# An antibody Fv against an XRE family transcriptional regulator

The target was an XRE family transcriptional regulator from Anaerotruncus.

Target sequence: MACDNTGTGGILMGKEEIAKRIKNARVAAGFTQSDAAKRLGISYQAVSNYERGINRIDSDTLNKLCNIYSVSINSILSPESEVPPSASTEDNELQEYLEYLKSREDGRMLFSLAKNATKEDVMRAIAIIEALTKKEERQE

Starting Fv, with heavy chain (HC) and light chain (LC) each numbered sequentially: VH: QVQLKESGPGLVAPSQSLSITCTVSGFSLTSYHVNWVRQPPGKGLEWLGMIEDDGDLDYNSALKSRLSISKDNSKSQVFLKMNSLHTDDTARYYCARSDEDGITYWGQGTTLTVSS VL: DIQMTQSPASLSASVGETVTITCRASGNIHNNLAWYQQKQGKSPQLLVYYASNLADGVPSRFSGSGSGTQYSLKINSLQPEDFGSYYCQHQYTPILTFGGGTKLEIK

Predicted complex (target, then binder):
């Protein structure tokens, strides 16, 4: 039996997994397809097309989606456990984020709680924080 | 099993209003988007607008001031209204359902003639 | 609004020939393009979506291609049932404009 992992380079993300990650990023940002379409200035059909996994998405579109969804392009294109990002802005941002969290008592507490929390509990906490943030903005 | 059927007045005088009803079966209007498209005799297709599953609307920019699309989910009906008719509005009017691929299910269309 | 320029407006070809219809968008539509076939007296039917993907039941002699602003529909080995009108439509911005159409006549 021949290996079907595209030879030695079987670590590159296929178009189906890229589309799945794009959909997951949209959902994680809290957008429906219609919400994303409106923020992107495009049609519902276009957002749907990009999530079907049937064509490899062009780089200009992917950059635009990543900007709106607030994710790095590497989080969409690279297997996170197998192909580390090059020395990049993302590594520097993560390091800054960790130092910021370490410098705050409430940040250290949040990290400690999240470390031991279930996925369900973490998702509930995220929803609560989002609700509080939106309420504060509306009071403005 | 998915079906859409247009029903309209057939003949309308200029400056009057058009009202066409699209009756759908085989799917829920709360799960799919419905488009309106027209085709003047011997001419090409013109997209008029779309009502989304959640009721959001998009209209052809050139016709937006004269168009109104609405629906009644419980009756499985989508409505197209167009005001201030001209003879140029003479066309076959279609309602059509979108799916993930595009506009895949079309009604047979109903002919509107705008004439004195 | 993005406008679609479709050519040719009409085309005559014989059974067995290969034909190509083109569509140009006034702005980049990022492969969000569909092709429709309309036989005389019938409603349109989707042939191709997202530039190059065949809708269910469409014969493999049809193919779509292109990127950016330039797109094509190719029909290999033309059959008698292929005559009719063909329309492109962009699927990119909320106003889903059709091209002007191509009437394909069999010699």
């Amino acid at each position: 039996m021949a290996c079907d992992n595209t030879g030695t380079g079987g670590i590159l993300m296929g178009k189906e997994e890229i589309a799945k990650r794009i959909k997951n990023a949209r959902v994680a940002a809290g957008f429906t397809q219609s919400d994303a379409a409106k923020r992107l200035g495009i049609s519902y059909q276009a957002v749907s097309n990009y999530e079907r996994g049937i064509n490899r998405i062009d780089s200009d579109t992917l950059n635009k989606l990543c900007n709106i969804y607030s994710v790095s392009i590497n989080s969409i294109l690279s297997p996170e456990s197998e192909v580390p990002p090059s020395a990049s802005t993302e590594d520097n941002e993560l390091q800054e984020y960790l130092e910021y969290l370490k410098s705050r008592e409430d940040g250290r507490m949040l990290f400690s709680l999240a470390k031991n929390a279930t996925k369900e509990d973490v998702m509930r906490a995220i929803a609560i924080i989002e609700a509080l943030t939106k309420k504060e903005e509306r009071q403005e | 099993q998915v079906q859409l059927k247009e029903s309209g007045p057939g003949l309308v005088a200029p400056s009057q209003s058009l009202s066409i009803t699209c009756t759908v079966s085989g799917f829920s209007l709360t799960s799919y988007h419905v488009n309106w498209v027209r085709q003047p005799p011997g001419k090409g297709l013109e997209w008029l607008g779309m009502i989304e599953d959640d009721g959001d609307l998009d209209y052809n920019s050139a016709l937006k001031s004269r168009l109104s699309i609405s629906k009644d989910n419980s009756k499985s009906q989508v409505f197209l209204k167009m005001n201030s008719l001209h003879t140029d509005d003479t066309a076959r009017y279609y309602c059509a359902r979108s799916d993930e691929d595009g506009i895949t299910y079309w009604g047979q269309g109903t002919t509107l003639t705008v004439s004195s | 609004d993005i406008q679609m320029t479709q050519s040719p407006a009409s085309l005559s070809a014989s059974v067995g020939e290969t034909v190509t219809i083109t569509c140009r968008a006034s702005g980049n539509i990022h492969n969000n393009l569909a092709w429709y076939q309309q036989k005389q007296g019938k409603s349109p039917q989707l042939l191709v979506y997202y530039a190059s993907n065949l809708a269910d039941g469409v014969p493999s002699r049809f193919s779509g291609s292109g990127s950016g602003t330039q797109y094509s529909l190719k029909i290999n080995s033309l059959q008698p049932e292929d005559f009719g009108s063909y329309y492109c439509q962009h699927q990119y911005t909320p106003i889903l404009t059709f091209g002007g159409g191509t009437k394909l006549e069999i010699k």

All structures and binding outcomes described here came from computation, and none was measured.

## CDR-L3 and the surrounding loops

Trial 1 introduced LC H30G/T93A, which underperformed the parent, the best design so far, in silico. LC His30 in CDR-L1 had hydrogen-bonded to target Thr61, while LC Thr93 in CDR-L3 only grazed target Gly41, Ile42 and Ser43. The variant could not be placed reliably on the target, so its contacts were unknown. Glycine has no side chain to make that bond and also loosens a loop, either of which may have mattered. The starting design remained the parent.

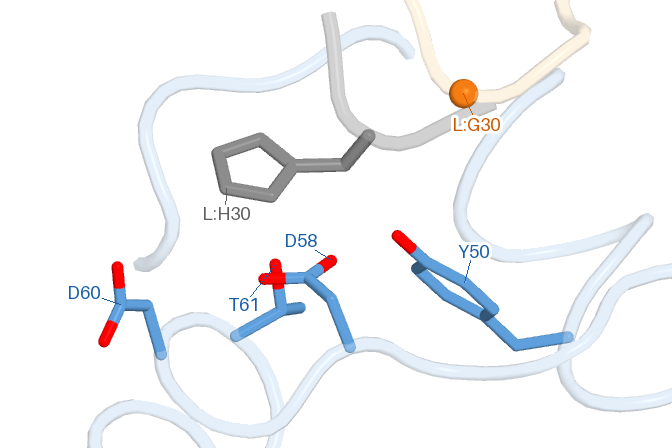
LC H30G is shown near target Tyr50, Asp58, Asp60 and Thr61, with the old side chain in gray, the new in orange and target residues in blue. Only one of the repeated predictions is pictured each time, with dashes for its possible hydrogen bonds; the description keeps to bonds found in a majority of the models.

In trial 2, LC Y92F/T93L underperformed in silico and was set aside. LC Tyr92 had packed against target Ile42 and hydrogen-bonded through its backbone to target Ser43. Phenylalanine kept the packing and the bond between backbones, but lost the backbone's other bond to that serine. LC Leu93 stayed as peripheral as the threonine. Further away, HC Glu100 lost its backbone bond to target Gln45, LC Asn32 its bond to target Tyr50, and LC Tyr49 its packing on target Ile54, suggesting a shift across the interface.

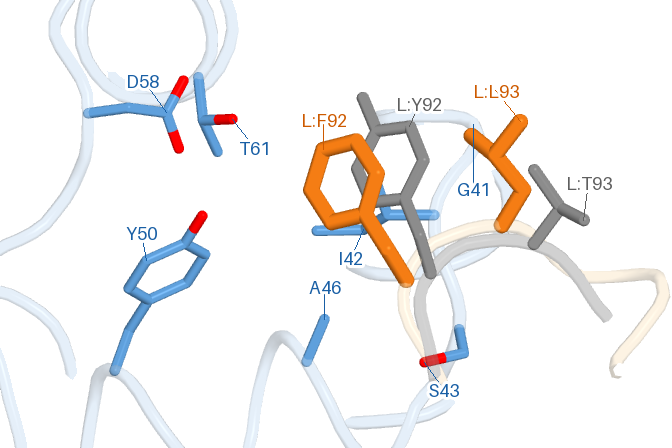
LC Y92F/T93L is shown with target Gly41, Ile42, Ser43, Ala46 and Tyr50.

Trial 3 tested LC Y49H/P94D, and the variant underperformed by a wide margin in silico. LC Tyr49, a framework residue, had rested against target Arg52 and Ile54, and LC Pro94 against target Ile42. No dependable model of the new complex emerged. Histidine offers a smaller, more polar ring, and aspartate would put a charge beside a hydrophobic side chain while removing proline's rigidity. Either could have been costly, and neither was kept.

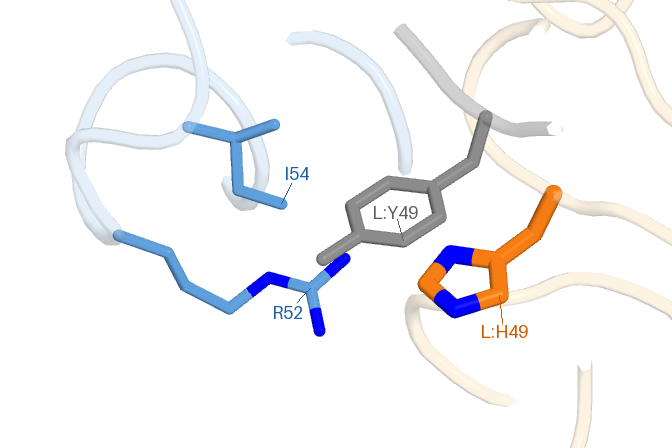
LC Y49H is shown beside target Arg52 and Ile54.

HC H33K with LC Y92F, in trial 4, fell far below the parent in silico and was discarded. HC His33 in CDR-H1 had packed against target Tyr44, and a flexible, charged lysine may be a poor substitute for a ring there. With no trustworthy placement of the variant, however, its effect could not be separated from that of LC Phe92.

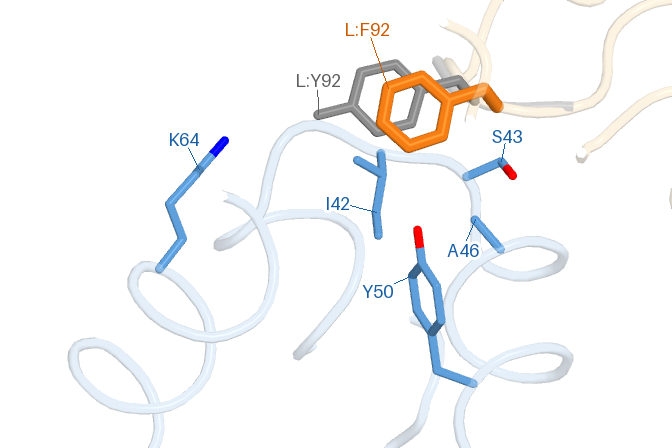
LC Y92F is shown among target Ile42, Ser43, Ala46, Tyr50 and Lys64.

## Around target Asn55 and Ser43

Trial 5 brought in LC N31D/S52K, which outperformed the parent in silico. LC Asn31 had made no steady contact, whereas aspartate brushed target Asn55. In CDR-L2, LC Ser52 had only skimmed that asparagine, and the longer lysine packed against it. Extra reach at this edge may have helped, although the mutations were not tested separately. The gain came even though LC Gln91 lost its backbone bond to target Ala46 and its bond to target Asn49. This variant became the parent.

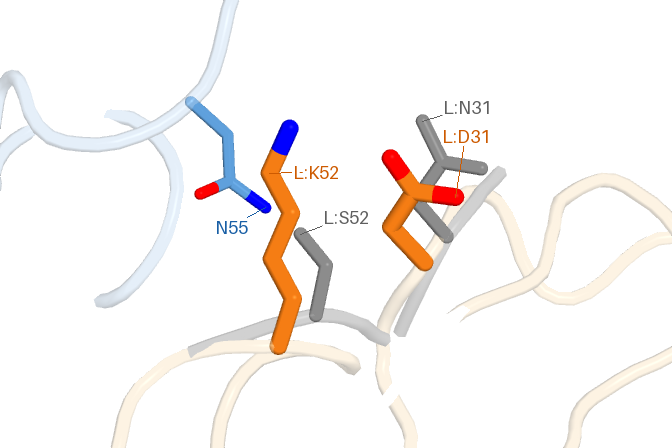
LC S52K and N31D are shown around target Asn55.

With LC Q91S/L96Y, trial 6 outperformed the new parent in silico. LC Ser91 did what the glutamine had still been doing, bonding through its backbone to target Ser43 and packing on target Gln45. LC Leu96 had hardly reached target Ser43, but tyrosine packed against it. One reading is that a smaller residue at 91 and a larger one at 96 fitted CDR-L3 more closely to the target. A salt bridge from HC Asp54 to target Lys38 disappeared along the way. Both mutations were carried forward in the parent.

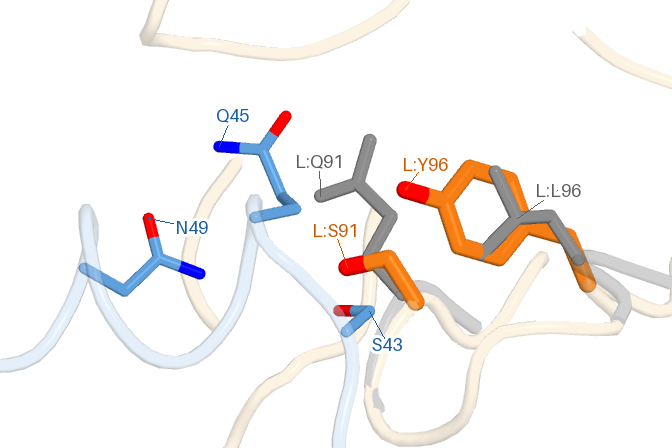
LC Q91S/L96Y is shown with target Ser43, Gln45 and Asn49.

Trial 7, LC S91K/Y92F, underperformed heavily in silico and left the parent unchanged. Both positions kept their contacts, LC Lys91 with target Ser43 and Gln45, and LC Phe92 with target Ile42 and Ser43. The only loss was the packing of LC Lys52 on target Asn55, so the contacts did little to explain the drop. A long, charged side chain may have been hard to accommodate at 91.

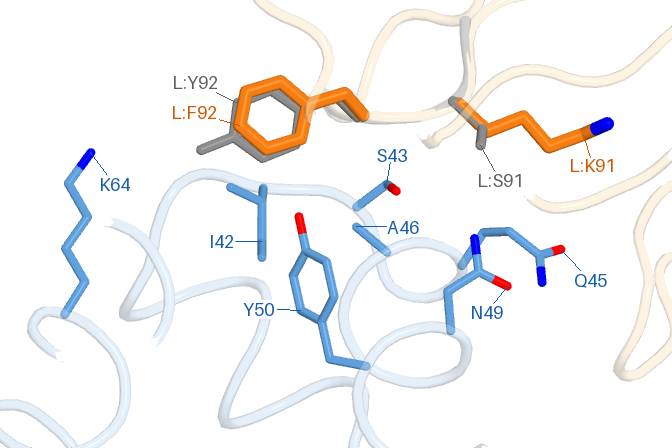
LC S91K/Y92F is shown with target Ile42, Ser43, Gln45, Ala46 and Asn49.

## Across the light-chain face and its heavy-chain neighbours

In trial 8, LC H30I/Y49R underperformed markedly in silico. In the current parent, LC His30 hydrogen-bonded to target Asp58 and Thr61 and packed on target Asp58 and Asp60. LC Tyr49 hydrogen-bonded to target Arg52 as well as packing on it and on target Ile54. The variant had no reliable bound arrangement and was dropped. An isoleucine side chain cannot hydrogen-bond to that acidic patch, and arginine at 49 would face another positive charge, so both were plausible liabilities.

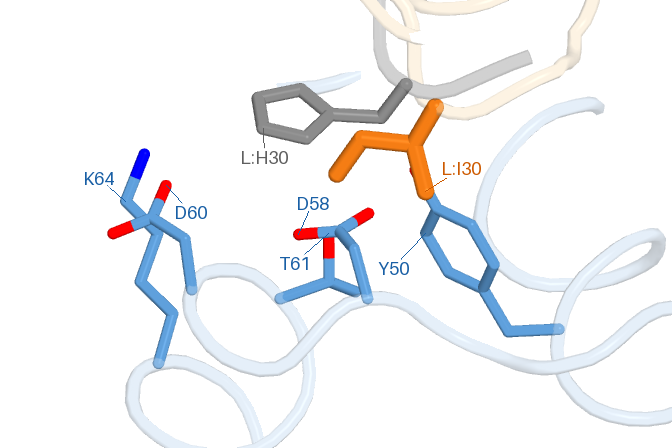
LC H30I, with the variant laid onto the parent's pose, is shown near target Asp58, Asp60, Thr61 and Lys64.

Trial 9 combined HC H33F with LC N53Y and lagged far behind the parent in silico. Locally, little looked amiss. HC Phe33 still packed on target Tyr44. LC Tyr53 kept the asparagine's packing on target Ile54 and bond to target Asn55, and added a bond to the Ile54 backbone. LC Tyr92 also gained packing on target Ala46. However, LC His30 lost its bond to target Thr61, LC Asn32 its bond to target Tyr50, and LC Tyr49 its packing on target Ile54. The bulkier residues may have won local contacts by displacing others, and the parent stood.

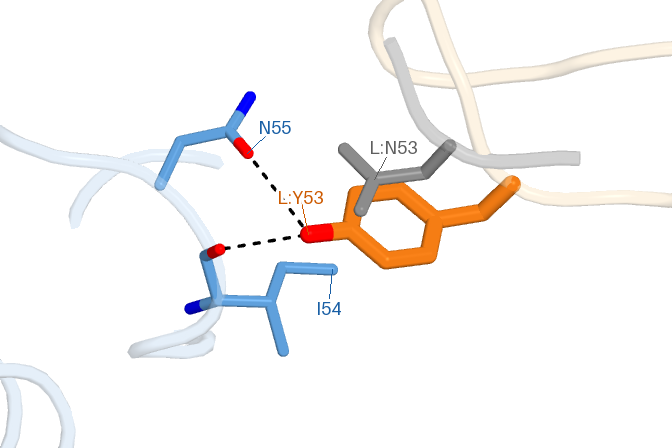
LC N53Y is shown beside target Ile54 and Asn55.

A large underperformance in silico followed HC G102M with LC Y92D in trial 10, and neither was retained. HC Gly102 in CDR-H3 had lain at the fringe of target Gln45, where methionine might crowd the loop. Aspartate at LC 92 would replace the ring against target Ile42 with a small charged group. Both explanations remained tentative because the complex could not be modelled with confidence.

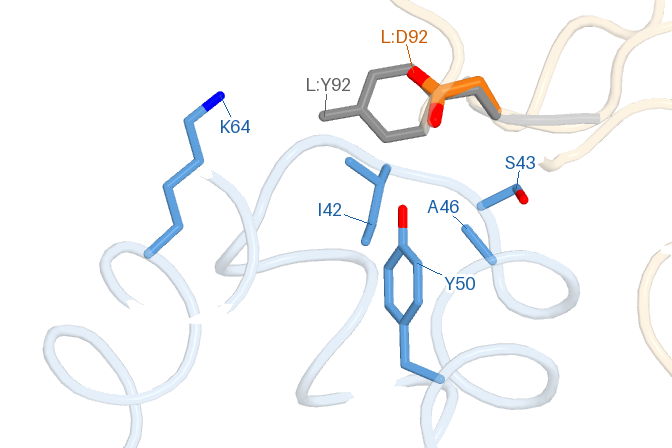
LC Y92D, with the variant laid onto the parent's pose, is shown near target Ile42, Ser43, Ala46, Tyr50 and Lys64.

Trial 11 made LC N53K/Y92F, which underperformed badly in silico and was not adopted. LC Phe92 preserved the tyrosine's contacts. LC Lys53 still packed on target Ile54 but lacked the asparagine's bond to target Asn55, which bonded to LC Asp31 and Lys52 instead. LC Lys52 also came close to the like charge of target Lys15, and LC His30 lost its bond to target Thr61. Adjacent lysines may have concentrated too much positive charge on this edge.

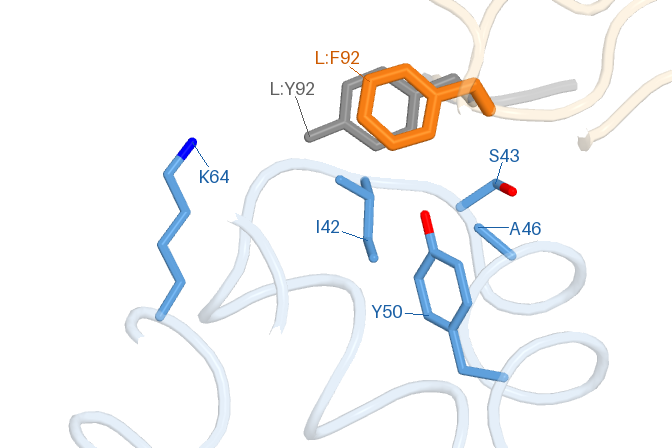
LC Y92F is shown with target Ile42, Ser43, Ala46, Tyr50 and Lys64.

## CDR-H2, CDR-H3 and the adjoining light-chain loops

In trial 12, HC E52P/D56F roughly matched the parent in silico. HC Glu52 had hydrogen-bonded to target Ser34, whereas proline made no lasting contact. HC Asp56 had formed a salt bridge with target Lys38, and phenylalanine packed against that lysine instead. HC Met50 gained packing on target Tyr44. Either these polar CDR-H2 contacts contributed little or the new packing made up for them. With no gain, the parent was retained.

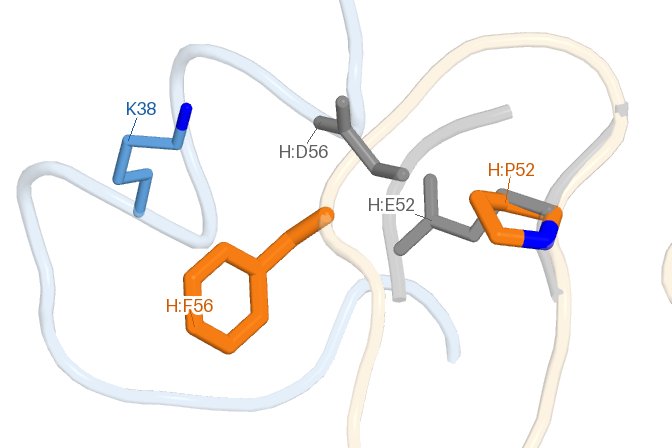
HC E52P/D56F is shown near target Lys38, with the old binder laid onto the new pose.

Pairing HC D99R with LC Y96F in trial 13 produced a steep underperformance in silico. HC Asp99 had only grazed target Gln45, while arginine made a backbone hydrogen bond to target Tyr44. LC Phe96 kept the packing on target Ser43 and also reached target Tyr44, as did HC Met50 and Ser98. Meanwhile LC Tyr49 came away from target Ile54, and LC Tyr50 from target Tyr50. The Fv may have leaned toward target Tyr44 at the expense of its light-chain packing. The mutations were dropped.

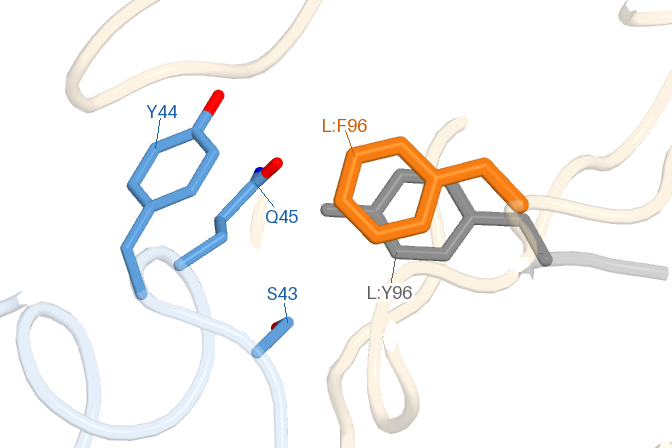
LC Y96F is shown with target Ser43, Tyr44 and Gln45.

Trial 14, LC K52L/T93Q, was not kept, having underperformed substantially in silico. Leucine gave up the lysine's packing on target Asn55, consistent with a need for reach or polarity there, and LC Gln93 stayed marginal. New bonds joined the HC Asp99 backbone to target Tyr44 and LC Ser91 to target Gln45. Yet HC Glu100, LC Asn32 and LC Tyr49 lost the same contacts as in trial 2, which had also enlarged LC 93.

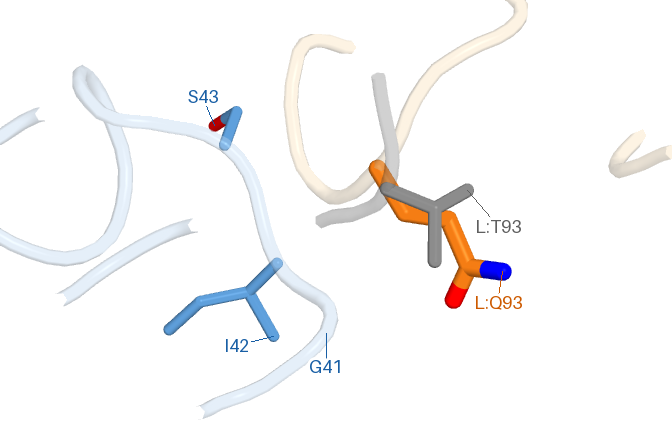
LC T93Q is shown beside target Gly41, Ile42 and Ser43.

For HC D56S with LC S91N, trial 15 returned a severe underperformance in silico, and the parent stayed. The model could not settle on a convincing complex. Serine at HC 56 could not form the salt bridge to target Lys38, though trial 12 had tolerated its loss when packing replaced it. Asparagine at LC 91 might instead have fitted poorly against target Ser43 and Gln45.

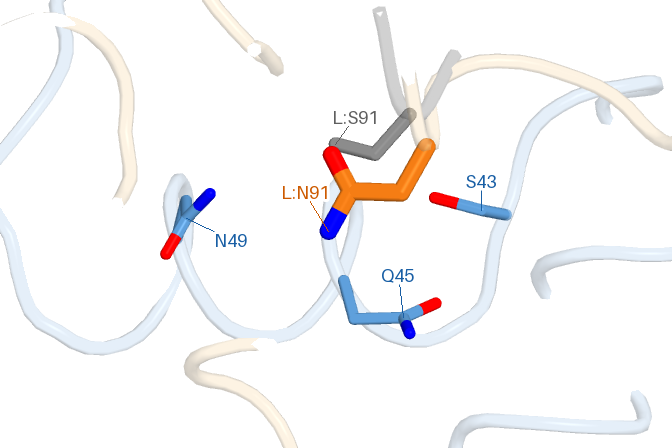
LC S91N is shown near target Ser43, Gln45 and Asn49.

Trial 16 joined HC D99N to LC Y50S, and the pair underperformed in silico and was rejected. LC Tyr50 had packed across target Asn49, Tyr50, Ile54 and Asn55, with a backbone bond to the last. Serine managed only a hydrogen bond to target Asn55. HC Asn99 made backbone bonds to target Tyr44 and Gln45, HC Met50 and Ser98 engaged target Tyr44, and HC Glu100 packed on target Ser48. These gains apparently did not offset the missing ring and the lost bonds from HC Glu100 to target Gln45, LC His30 to target Thr61 and LC Asn32 to target Tyr50.

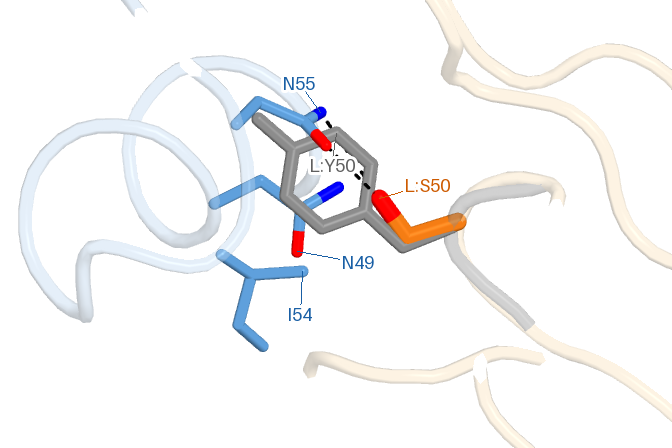
LC Y50S is shown with target Asn49, Ile54 and Asn55, with the old binder laid onto the new pose.

## The whole interface

The best design was the one from trial 6, carrying LC N31D/S52K/Q91S/L96Y. It far outperformed the starting Fv in silico, with moderate confidence in its predicted interface.

Final design: VH: QVQLKESGPGLVAPSQSLSITCTVSGFSLTSYHVNWVRQPPGKGLEWLGMIEDDGDLDYNSALKSRLSISKDNSKSQVFLKMNSLHTDDTARYYCARSDEDGITYWGQGTTLTVSS VL: DIQMTQSPASLSASVGETVTITCRASGNIHDNLAWYQQKQGKSPQLLVYYAKNLADGVPSRFSGSGSGTQYSLKINSLQPEDFGSYYCQHSYTPIYTFGGGTKLEIK

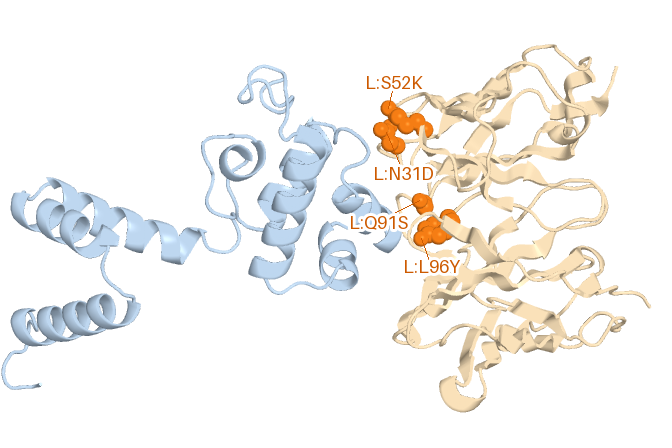
The final complex is shown with the target in pale blue, the binder in pale orange and the side chains that differ from the start as orange spheres.

## What the predictions favor

Every trial changed a pair of residues, so preferences at single positions were inferences. The predictions favored a light-chain face with aromatic LC Tyr49 and Tyr50 covering target Arg52 through Asn55, flanked by compact, polar LC Asn53 and long LC Lys52, with LC Asp31 nearby. Hydrogen-bonding side chains suited LC His30, facing target Asp58 and Thr61, and LC Asn32, facing target Asn49 and Tyr50. In CDR-L3, they favored small Ser91 with aromatic Tyr96, and Tyr92 and Pro94 against target Ile42.

On the heavy chain, the best design kept His33 against target Tyr44, and acidic Glu100 and Asp101 at target Arg52, the latter forming a salt bridge. These acids were never varied. HC 52 and 56 appeared more permissive.

The predictions argued against putting charge beside target Ile42, adding positive charge at LC 49, 53 or 91, and shrinking the tyrosines at LC 49 and 50. Every variant that replaced LC Tyr92 or Thr93 underperformed, although always with a second mutation present. Extra contacts with target Tyr44 brought no predicted benefit when established light-chain contacts were lost with them.